Researcher: The target is formylmethanofuran dehydrogenase subunit C from Nocardiaceae, possibly a single domain of it.

Target sequence: MAPMTAVPVDSAPVTLSTKSFDLDITETRDFNAALQSTEAPSSVSVSRPAGKHALACGLNQPIDVTIDGHVGYYCAGMNQQASVTVNGNAGVGVAENMMSGTVRVRGDASQSAGATAHGGLLVVEGNAAARCGISMKGVDIVVGGNIGHMSAFMGQAGRLVVLGDAGEALGDSLYEARLYVRGTVASLGADCIKKEMRPEHLVELQELLGAAGFDADPREFTRYGSARSLYNFHVDNASAY

Starting minibinder: KFTKEQIEDSTKDAKKKFKFLKKANKDGDDDDFFDFDDDDGFSEEELEEAFEELMEVFEDMLNQ

Computed backbone of the complex, before any changes:
């Protein structure tokens, strides 16, 4: 039998099983391994994260993880299916390279939130910082507050929704990602332009705001997108980093 | 579910982005690089260690 790490203390098959971890007791590597071997449906409660890095990485089951406190770098990185909620702030690179699932930060996120993510939903209820959504490739990101400079840099696909203000060089080198900002934008990056808000964009934005749990009027937002989409001649542009 | 190719391509992108992030951190006065404590505790060493942990997860996914 493959070394199926320790089965959690609760294995109820019909109801949502529950597990608890205290990271003052359980080391990060053991915690991640336990989560990666946890079968859905499961609800996992995590105490005393204490700013530790790489928590809840590589989760490949649609389990529900709640972390009560601040987390460090790369929390929920490589998320494939899980629902991860941080009741606190998150450090650099939250939800980096997420492929699917949902990550919610109740507080602020640091730089590079959602970097390189291919899919799923990242919600930051507070502010995100510089390079939010850098190199996004299909993720949806909704930020309740502000984002910093160079956000969505080289964004190839996905949607970034910002209820607050955006810093300088928004959407530099942007391709097919769509950006929605309610607040002010300090400056637009190269190849990023204001675009018409059409009815389909209002519907899409309303759905994203609802999924993120925000009650905001999509008509208050401005849409931004790539000027380059008018000149792309091929759909596969892996060489266009 | 991820294909092996998608995972490998993601590793290359993550490494390039990580190098970009380290360079931007050195060039900027950007408090976004701080962890959440007030101790001036940003550590390039901790960032590198955390990134290596993330890459180990990535490697484990490739071996599944």
């Amino acid at each position: 039998m493959a070394p199926m790490t320790a089965v959690p203390v609760d294995s109820a098959p019909v109801t949502l099983s529950t597990k608890s971890f205290d990271l003052d007791i359980t080391e990060t590597r053991d915690f991640n391994a336990a989560l990666q071997s946890t079968e859905a449906p499961s609800s996992v409660s995590v105490s005393r994260p204490a700013g530790k890095h790489a928590l809840a990485c590589g989760l490949n089951q649609p389990i529900d993880v709640t972390i009560d406190g601040h987390v460090g770098y790369y929390c929920a990185g490589m998320n494939q299916q899980a629902s991860v909620t941080v009741n606190g702030n998150a450090g650099v690179g939250v939800a980096e390279n997420m492929m699917s699932g949902t990550v919610r930060v109740r507080g602020d996120a640091s730089q590079s939130a959602g970097a390189t993510a291919h899919g799923g939903l990242l919600v930051v209820e507070g502010n995100a910082a510089a390079r939010c959504g850098i190199s996004m490739k299909g993720v949806d990101i909704v930020v309740g507050g502000n984002i910093g400079h160079m956000s969505a840099f080289m964004g190839q696909a996905g949607r970034l929704v910002v209820l607050g203000d955006a810093g300088e060089a928004l959407g530099d080198s942007l391709y097919e990602a769509r950006l929605y900002v309610r607040g002010t934008v300090a400056s637009l990056g190269a190849d990023c332009i204001k675009k018409e808000m059409r009815p389909e964009h209002l519907v899409e934005l309303q759905e994203l705001l609802g999924a993120a749990g925000f009650d905001a009027d999509p008509r208050e937002f401005t849409r931004y997108g790539s000027a380059r989409s008018l000149y792309n001649f091929h759909v596969d542009n892996a060489s266009a980093y | 579910k991820f294909t092996k190719e998608q995972i490998e391509d993601s590793t290359k992108d993550a490494k390039k982005k990580f190098k970009f992030l380290k360079k931007a951190n050195k060039d900027g006065d950007d408090d976004d690089f701080f962890d959440f404590d007030d101790d001036d505790g940003f550590s390039e060493e901790e960032l590198e260690e955390a990134f290596e942990e993330l890459m180990e997860v990535f490697e484990d996914m490739l071996n599944q």

Modeller: All structures and outcomes here come from comparing computed predictions, and none is measured.

Researcher: What happens if the binder changes L to D at position 54 and F to P at position 58?

Modeller: This variant is expected to be a far weaker binder. In the binder's second helix, L54 lies against target Y74, G77, M78 and E96, and F58 against M78. The variant has no reliable placement. A buried charge and a helix-breaking proline could each be responsible, so the starting design remains the incumbent.

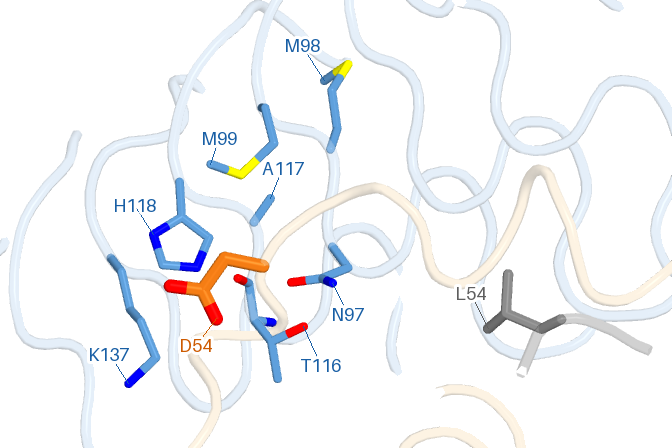
L to D at position 54, overlaid on the earlier pose near target N97, M99 and T116, with old side chains gray, new ones orange and target residues blue. Here and below, any dashes link polar atoms that lie close in one sampled model; a bond that most other predictions lack is treated as absent in the text.

Researcher: How about L to I at position 21 with D to Y at position 32?

Modeller: Predicted stability is about the same. Position 21, in the first helix, trades target Q111 for R131. The loop tyrosine keeps target A129 and adds a backbone hydrogen bond with S110. These bring no net benefit, and neither change is kept.

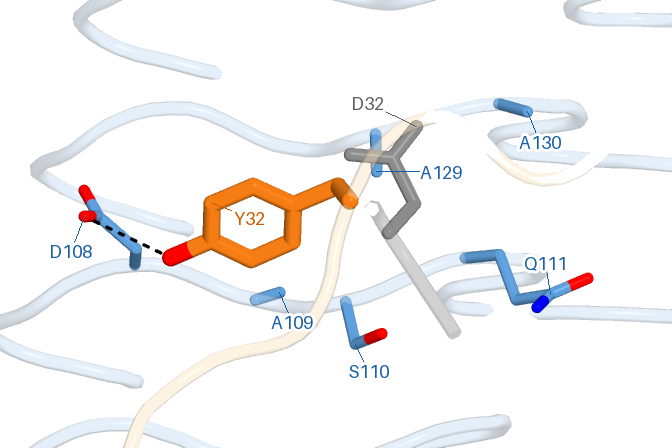
D to Y at position 32, near target S110, Q111 and A129.

Researcher: And D to T at position 32, alone?

Modeller: The complex is predicted to be about as stable as the incumbent's. The contact moves from target A129 to Q111, suggesting a loop position with no strong preference. D32 stays.

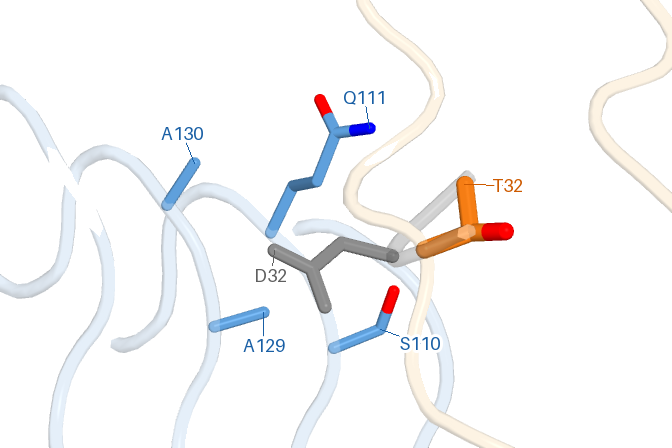
D to T at position 32, beside target Q111 and A129.

Researcher: What does L to G at position 54 do?

Modeller: It is predicted to destabilize the complex severely, leaving no dependable binding arrangement. Glycine removes the side chain that rests between target Y74 and M78, and it favors helices poorly. Together with the aspartate variant, this suggests a need for a hydrophobic helix former, so L54 stays.

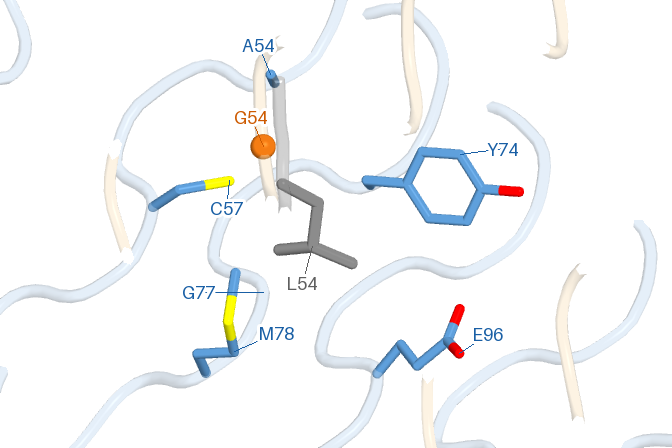
L to G at position 54, among target Y74, G77, M78 and E96.

Researcher: Take F to H at position 51 and E to Q at position 56.

Modeller: That variant is expected to be a stronger binder, and becomes the incumbent. In the second helix, histidine meets target Y74 as phenylalanine does, while glutamine gives up the salt bridge to target R29 without a stable replacement. The binder also shifts position. These contacts don't explain the gain, and neither change can be credited alone.

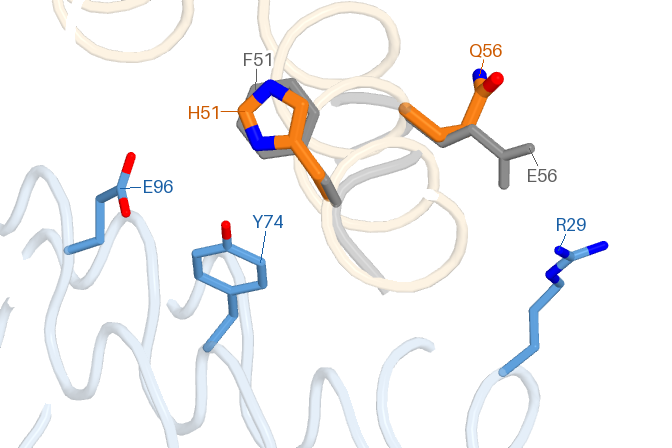
F to H at position 51 and E to Q at position 56, with target R29, Y74 and E96.

Researcher: What about E to Q at position 46?

Modeller: A weaker binder is expected, so E46 stays. Either side chain only grazes target H53 and Y73 from the second helix. The negative charge may help near the histidine, but the contacts show no clear cause.

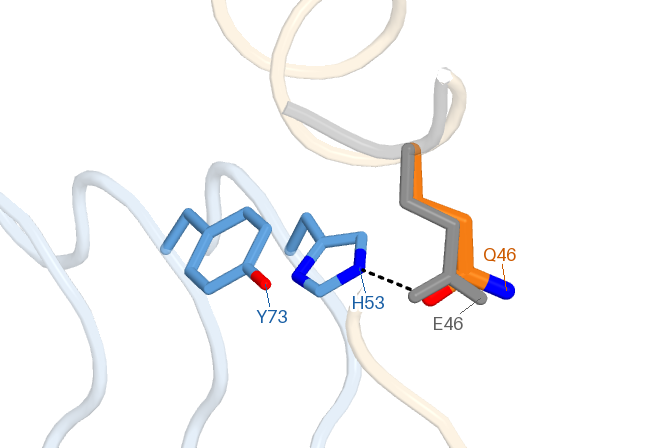
E to Q at position 46, near target H53 and Y73.

Researcher: Suppose we change F to L at position 2 and A to E at position 14.

Modeller: Predicted binding hardly moves. Near the binder's N terminus, leucine keeps target Q80 and M99 but loses S100. In the first helix, glutamate replaces a lightly touching alanine and brings a like charge close to target E96. That looks unfavorable, yet the pair shows no net cost. The incumbent stands.

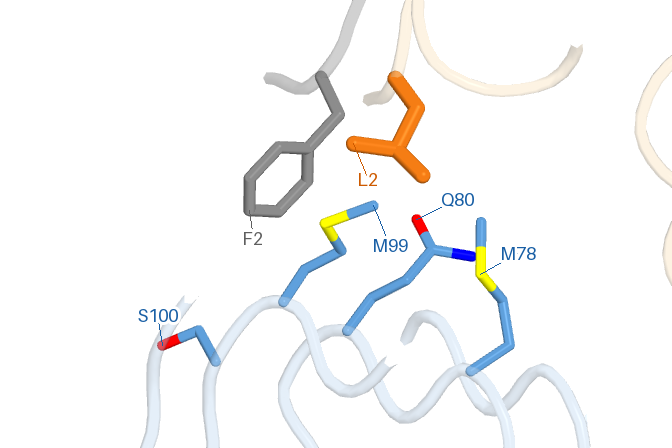
F to L at position 2, by target Q80, M99 and S100.

Researcher: And K to Q at position 17?

Modeller: This change is predicted to stabilize the complex, and is carried forward. The first-helix lysine forms a salt bridge with target E96 and lies along A115, T116 and I134. Glutamine loses the bridge but keeps that packing, and binder F20 regains target R131. A neutral side chain may be easier to bury here, since a charge pays heavily for shedding water.

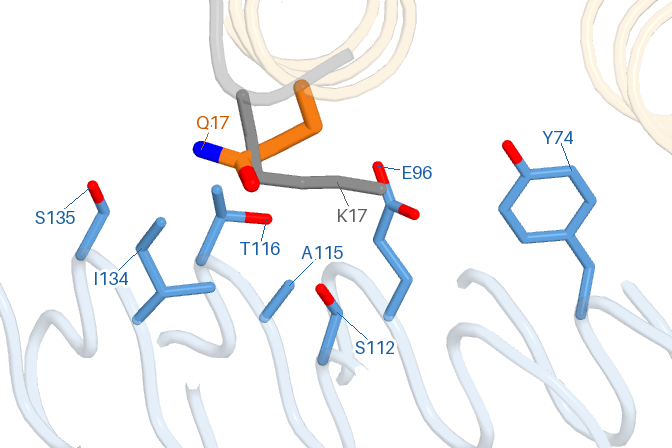
K to Q at position 17, among target E96, A115, T116 and I134.

Researcher: How does A to Y at position 50 fare with H to M at position 51?

Modeller: The variant is expected to be neither a stronger nor a weaker binder. Tyrosine retains alanine's contacts with target Y73 and Y74 but loses H53, and methionine drops histidine's light touch on Y74. As the binder shifts, its F2 gains target G58, L59 and N60, while its S10 loses hydrogen bonding to target N97. These may cancel out, and neither change is kept.

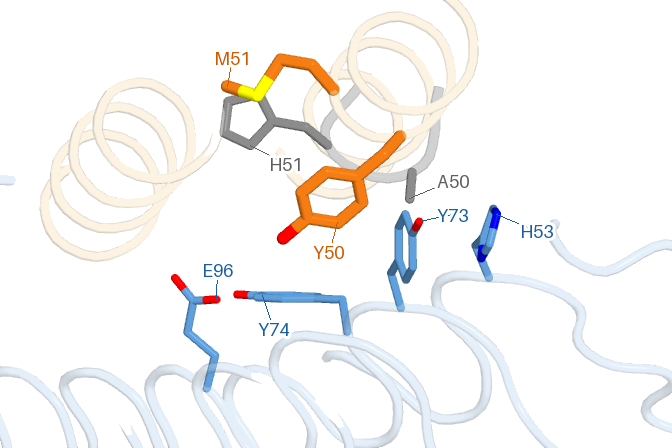
A to Y at position 50 and H to M at position 51, near target H53, Y73 and Y74.

Researcher: What of D to P at position 37?

Modeller: Predicted stability is essentially unchanged. The aspartate has no lasting hold on the target, and proline merely brushes its H70 and N89. The binder's loop seems to tolerate the stiffer backbone, but D37 stays.

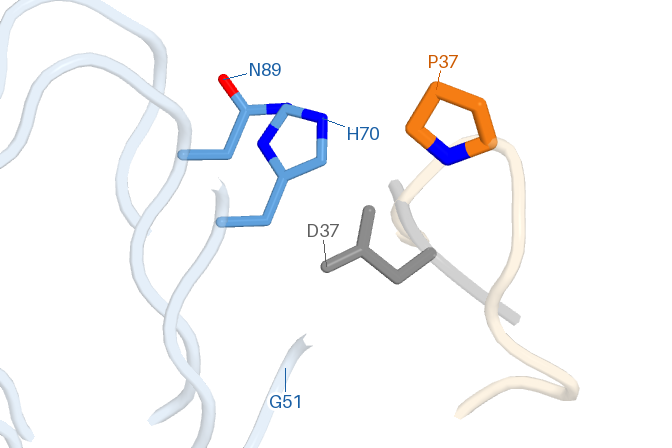
D to P at position 37, near target H70 and N89.

Researcher: And Q to A at position 17?

Modeller: That is predicted to destabilize the complex greatly. Alanine loses target A115 and I134 and scarcely reaches T116. Lysine and glutamine both span this patch, so length appears to matter, and Q17 stays.

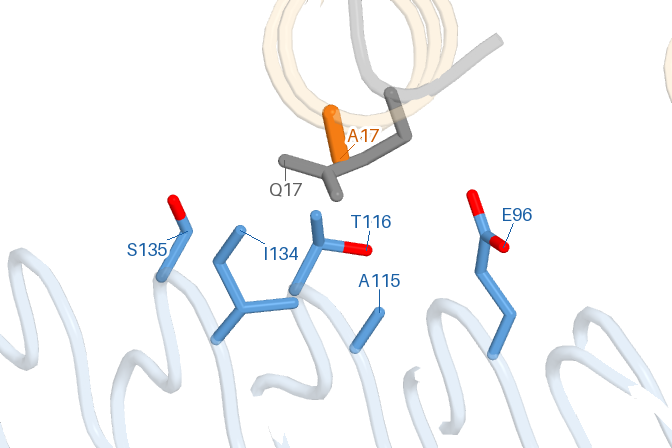
Q to A at position 17, facing target A115, T116 and I134.

Researcher: What follows from D to N at position 13?

Modeller: The variant is expected to be a stronger binder, and is the new incumbent. This first-helix residue stays against target T116 but exchanges a salt bridge with K137 for a hydrogen bond with N97. Asparagine can donate hydrogen bonds as well as accept them, which may suit that neighbor. Binder F2 also gains target G58, L59 and N60, so the benefit may not be purely local.

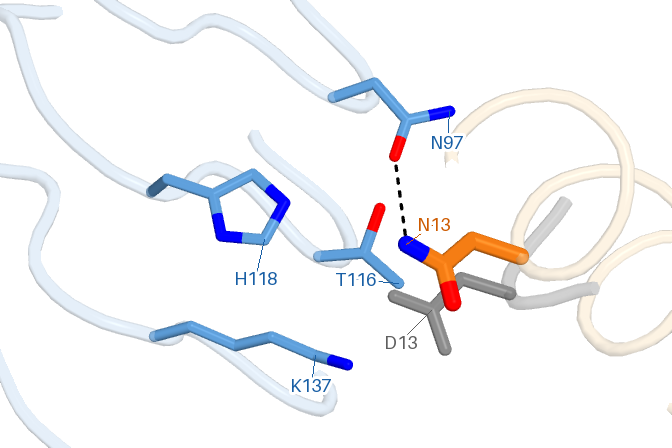
D to N at position 13, with target N97, T116 and K137.

Researcher: How about F to Y at position 58?

Modeller: Binding is predicted to stay much as it is. Both rings rest against target M78, and the added hydroxyl finds no evident partner. F58 is retained.

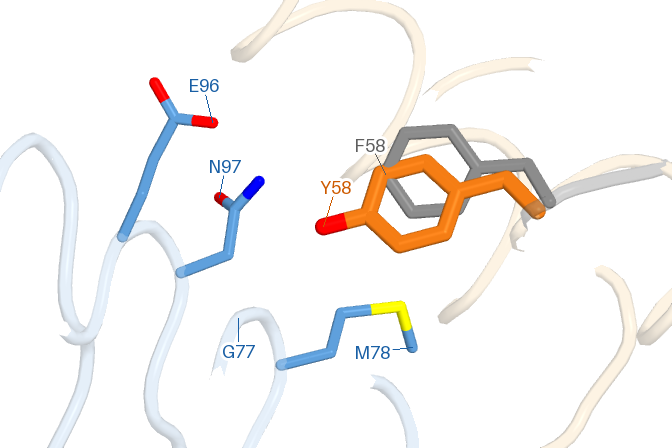
F to Y at position 58, beside target M78.

Researcher: Consider A to Y at position 50 with V to W at position 57.

Modeller: A much weaker binder is expected, so the incumbent stands. Tyrosine keeps target H53, Y73 and Y74, and tryptophan extends valine's contact with target C57 to G58 and M78. However, binder E46 loses target H53 and Y73. The added bulk may unseat the second helix. Y50 is tolerated in the earlier pairing, which casts suspicion on W57 without isolating it.

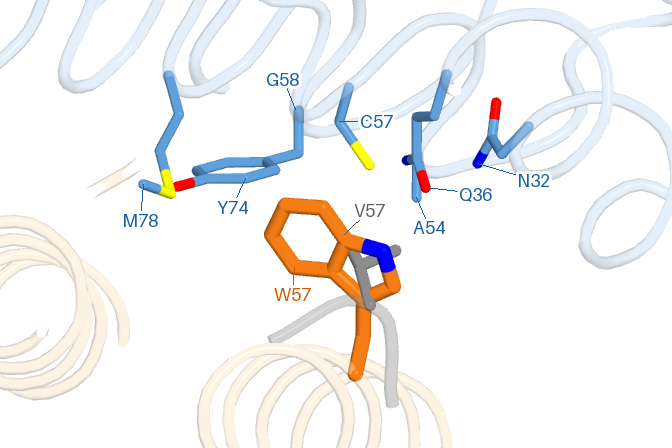
V to W at position 57, near target C57, G58 and M78.

Researcher: And F to V at position 42?

Modeller: No real difference in stability is predicted. The loop phenylalanine leans on target Q111, whereas valine only skims Y73, V92 and Q111. The ring seems dispensable, though F42 stays.

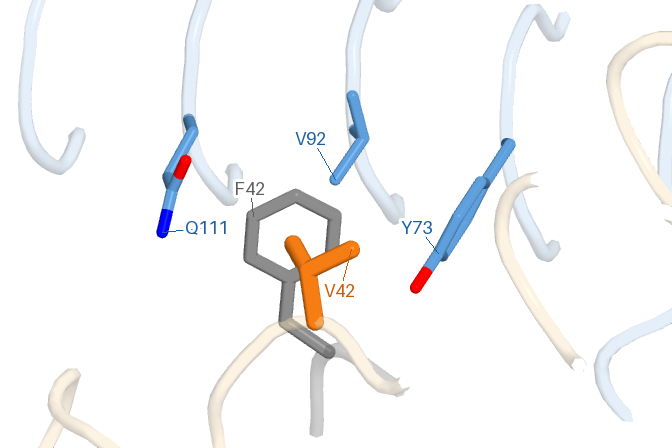
F to V at position 42, near target Y73, V92 and Q111.

Researcher: What about F to Y at position 36?

Modeller: The expected binding is about level with the incumbent's. Neither ring engages the target consistently from this loop, so the change is not taken up.

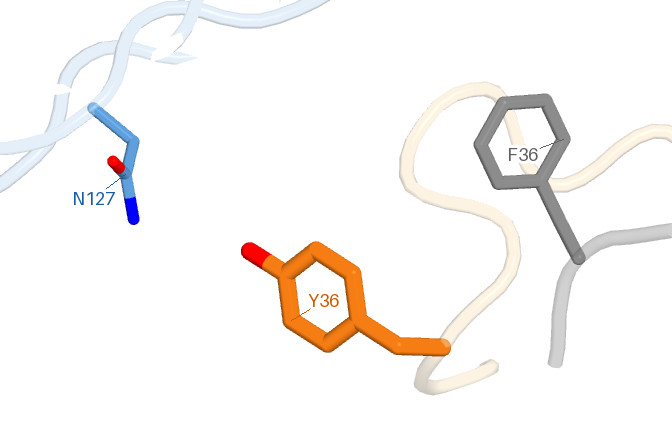
F to Y at position 36, with the old binder overlaid on the new pose near target N127.

Researcher: What if we change N to H at position 13 and D to E at position 60?

Modeller: Together they are predicted to destabilize the complex sharply. Histidine contacts target T116 and K137 but lacks the hydrogen bond to N97. In the second helix, glutamate loses aspartate's salt bridge to target R29 and only grazes R29 and Q36. Binder F2 also leaves target G58, L59 and N60. Either change could be responsible, and neither is kept.

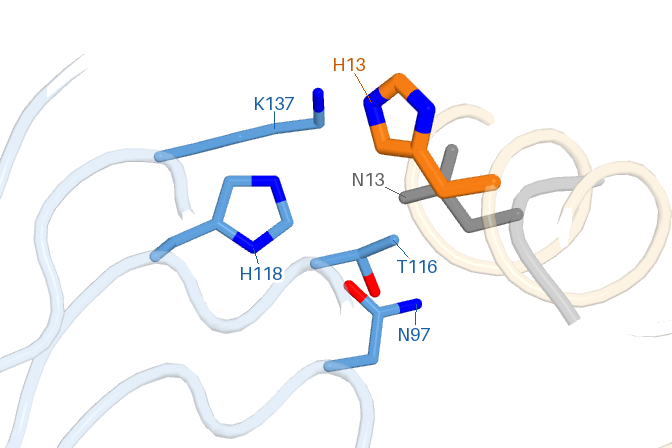
N to H at position 13, among target N97, T116 and K137.

Researcher: And F to L at position 20 with D to E at position 39?

Modeller: This variant is expected to bind about as well as the incumbent, which stays. In the first helix, leucine keeps target R131 and I134 but loses F153, so a smaller hydrophobic group may suffice. Loop position 39 remains unengaged with either acid.

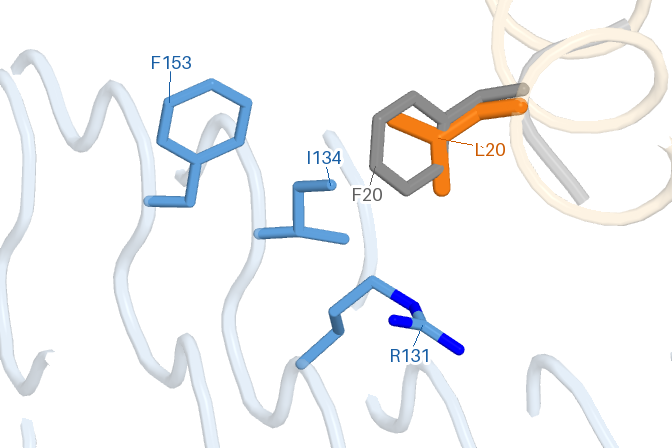
F to L at position 20, by target R131, I134 and F153.

Researcher: Which design comes out best overall?

Modeller: The one carrying D to N at position 13, K to Q at position 17, F to H at position 51 and E to Q at position 56. It is expected to be a far stronger binder than the start, with a confidently modelled interface.

Final sequence: KFTKEQIEDSTKNAKKQFKFLKKANKDGDDDDFFDFDDDDGFSEEELEEAHEELMQVFEDMLNQ

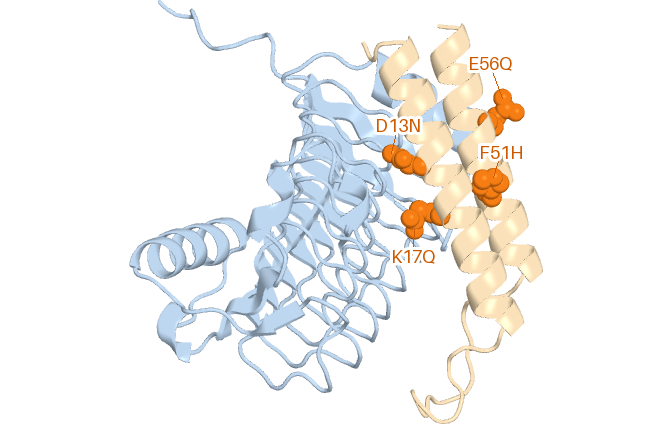
The final complex, with the target pale blue, the binder pale orange and the side chains that differ from the start as orange spheres.

Researcher: What does this target want from a binder?

Modeller: The predictions favor two helices held by hydrophobic packing and well-placed polar groups. On the first, they favor a long neutral side chain at 17 across target A115, T116 and I134, and a small amide at 13 for target N97. Hydrophobic residues at 2 and 20 reach target M99 and I134, respectively.

On the second helix, they favor leucine at 54 against target Y74, an aromatic ring at 58 against M78, and glutamate at 46 near H53. Valine at 57 and aspartate at 60 appear worth keeping, and H51 and Q56 worth having, though all that evidence comes from paired changes.

The predictions argue against stripping the side chain at 17 or 54 and, less certainly, against a charge at 54, proline at 58 or extra bulk at 57. The central loop changes make little difference. A salt bridge is not automatically an asset, since neutral amides at 13 and 17 each improve predicted binding while giving one up.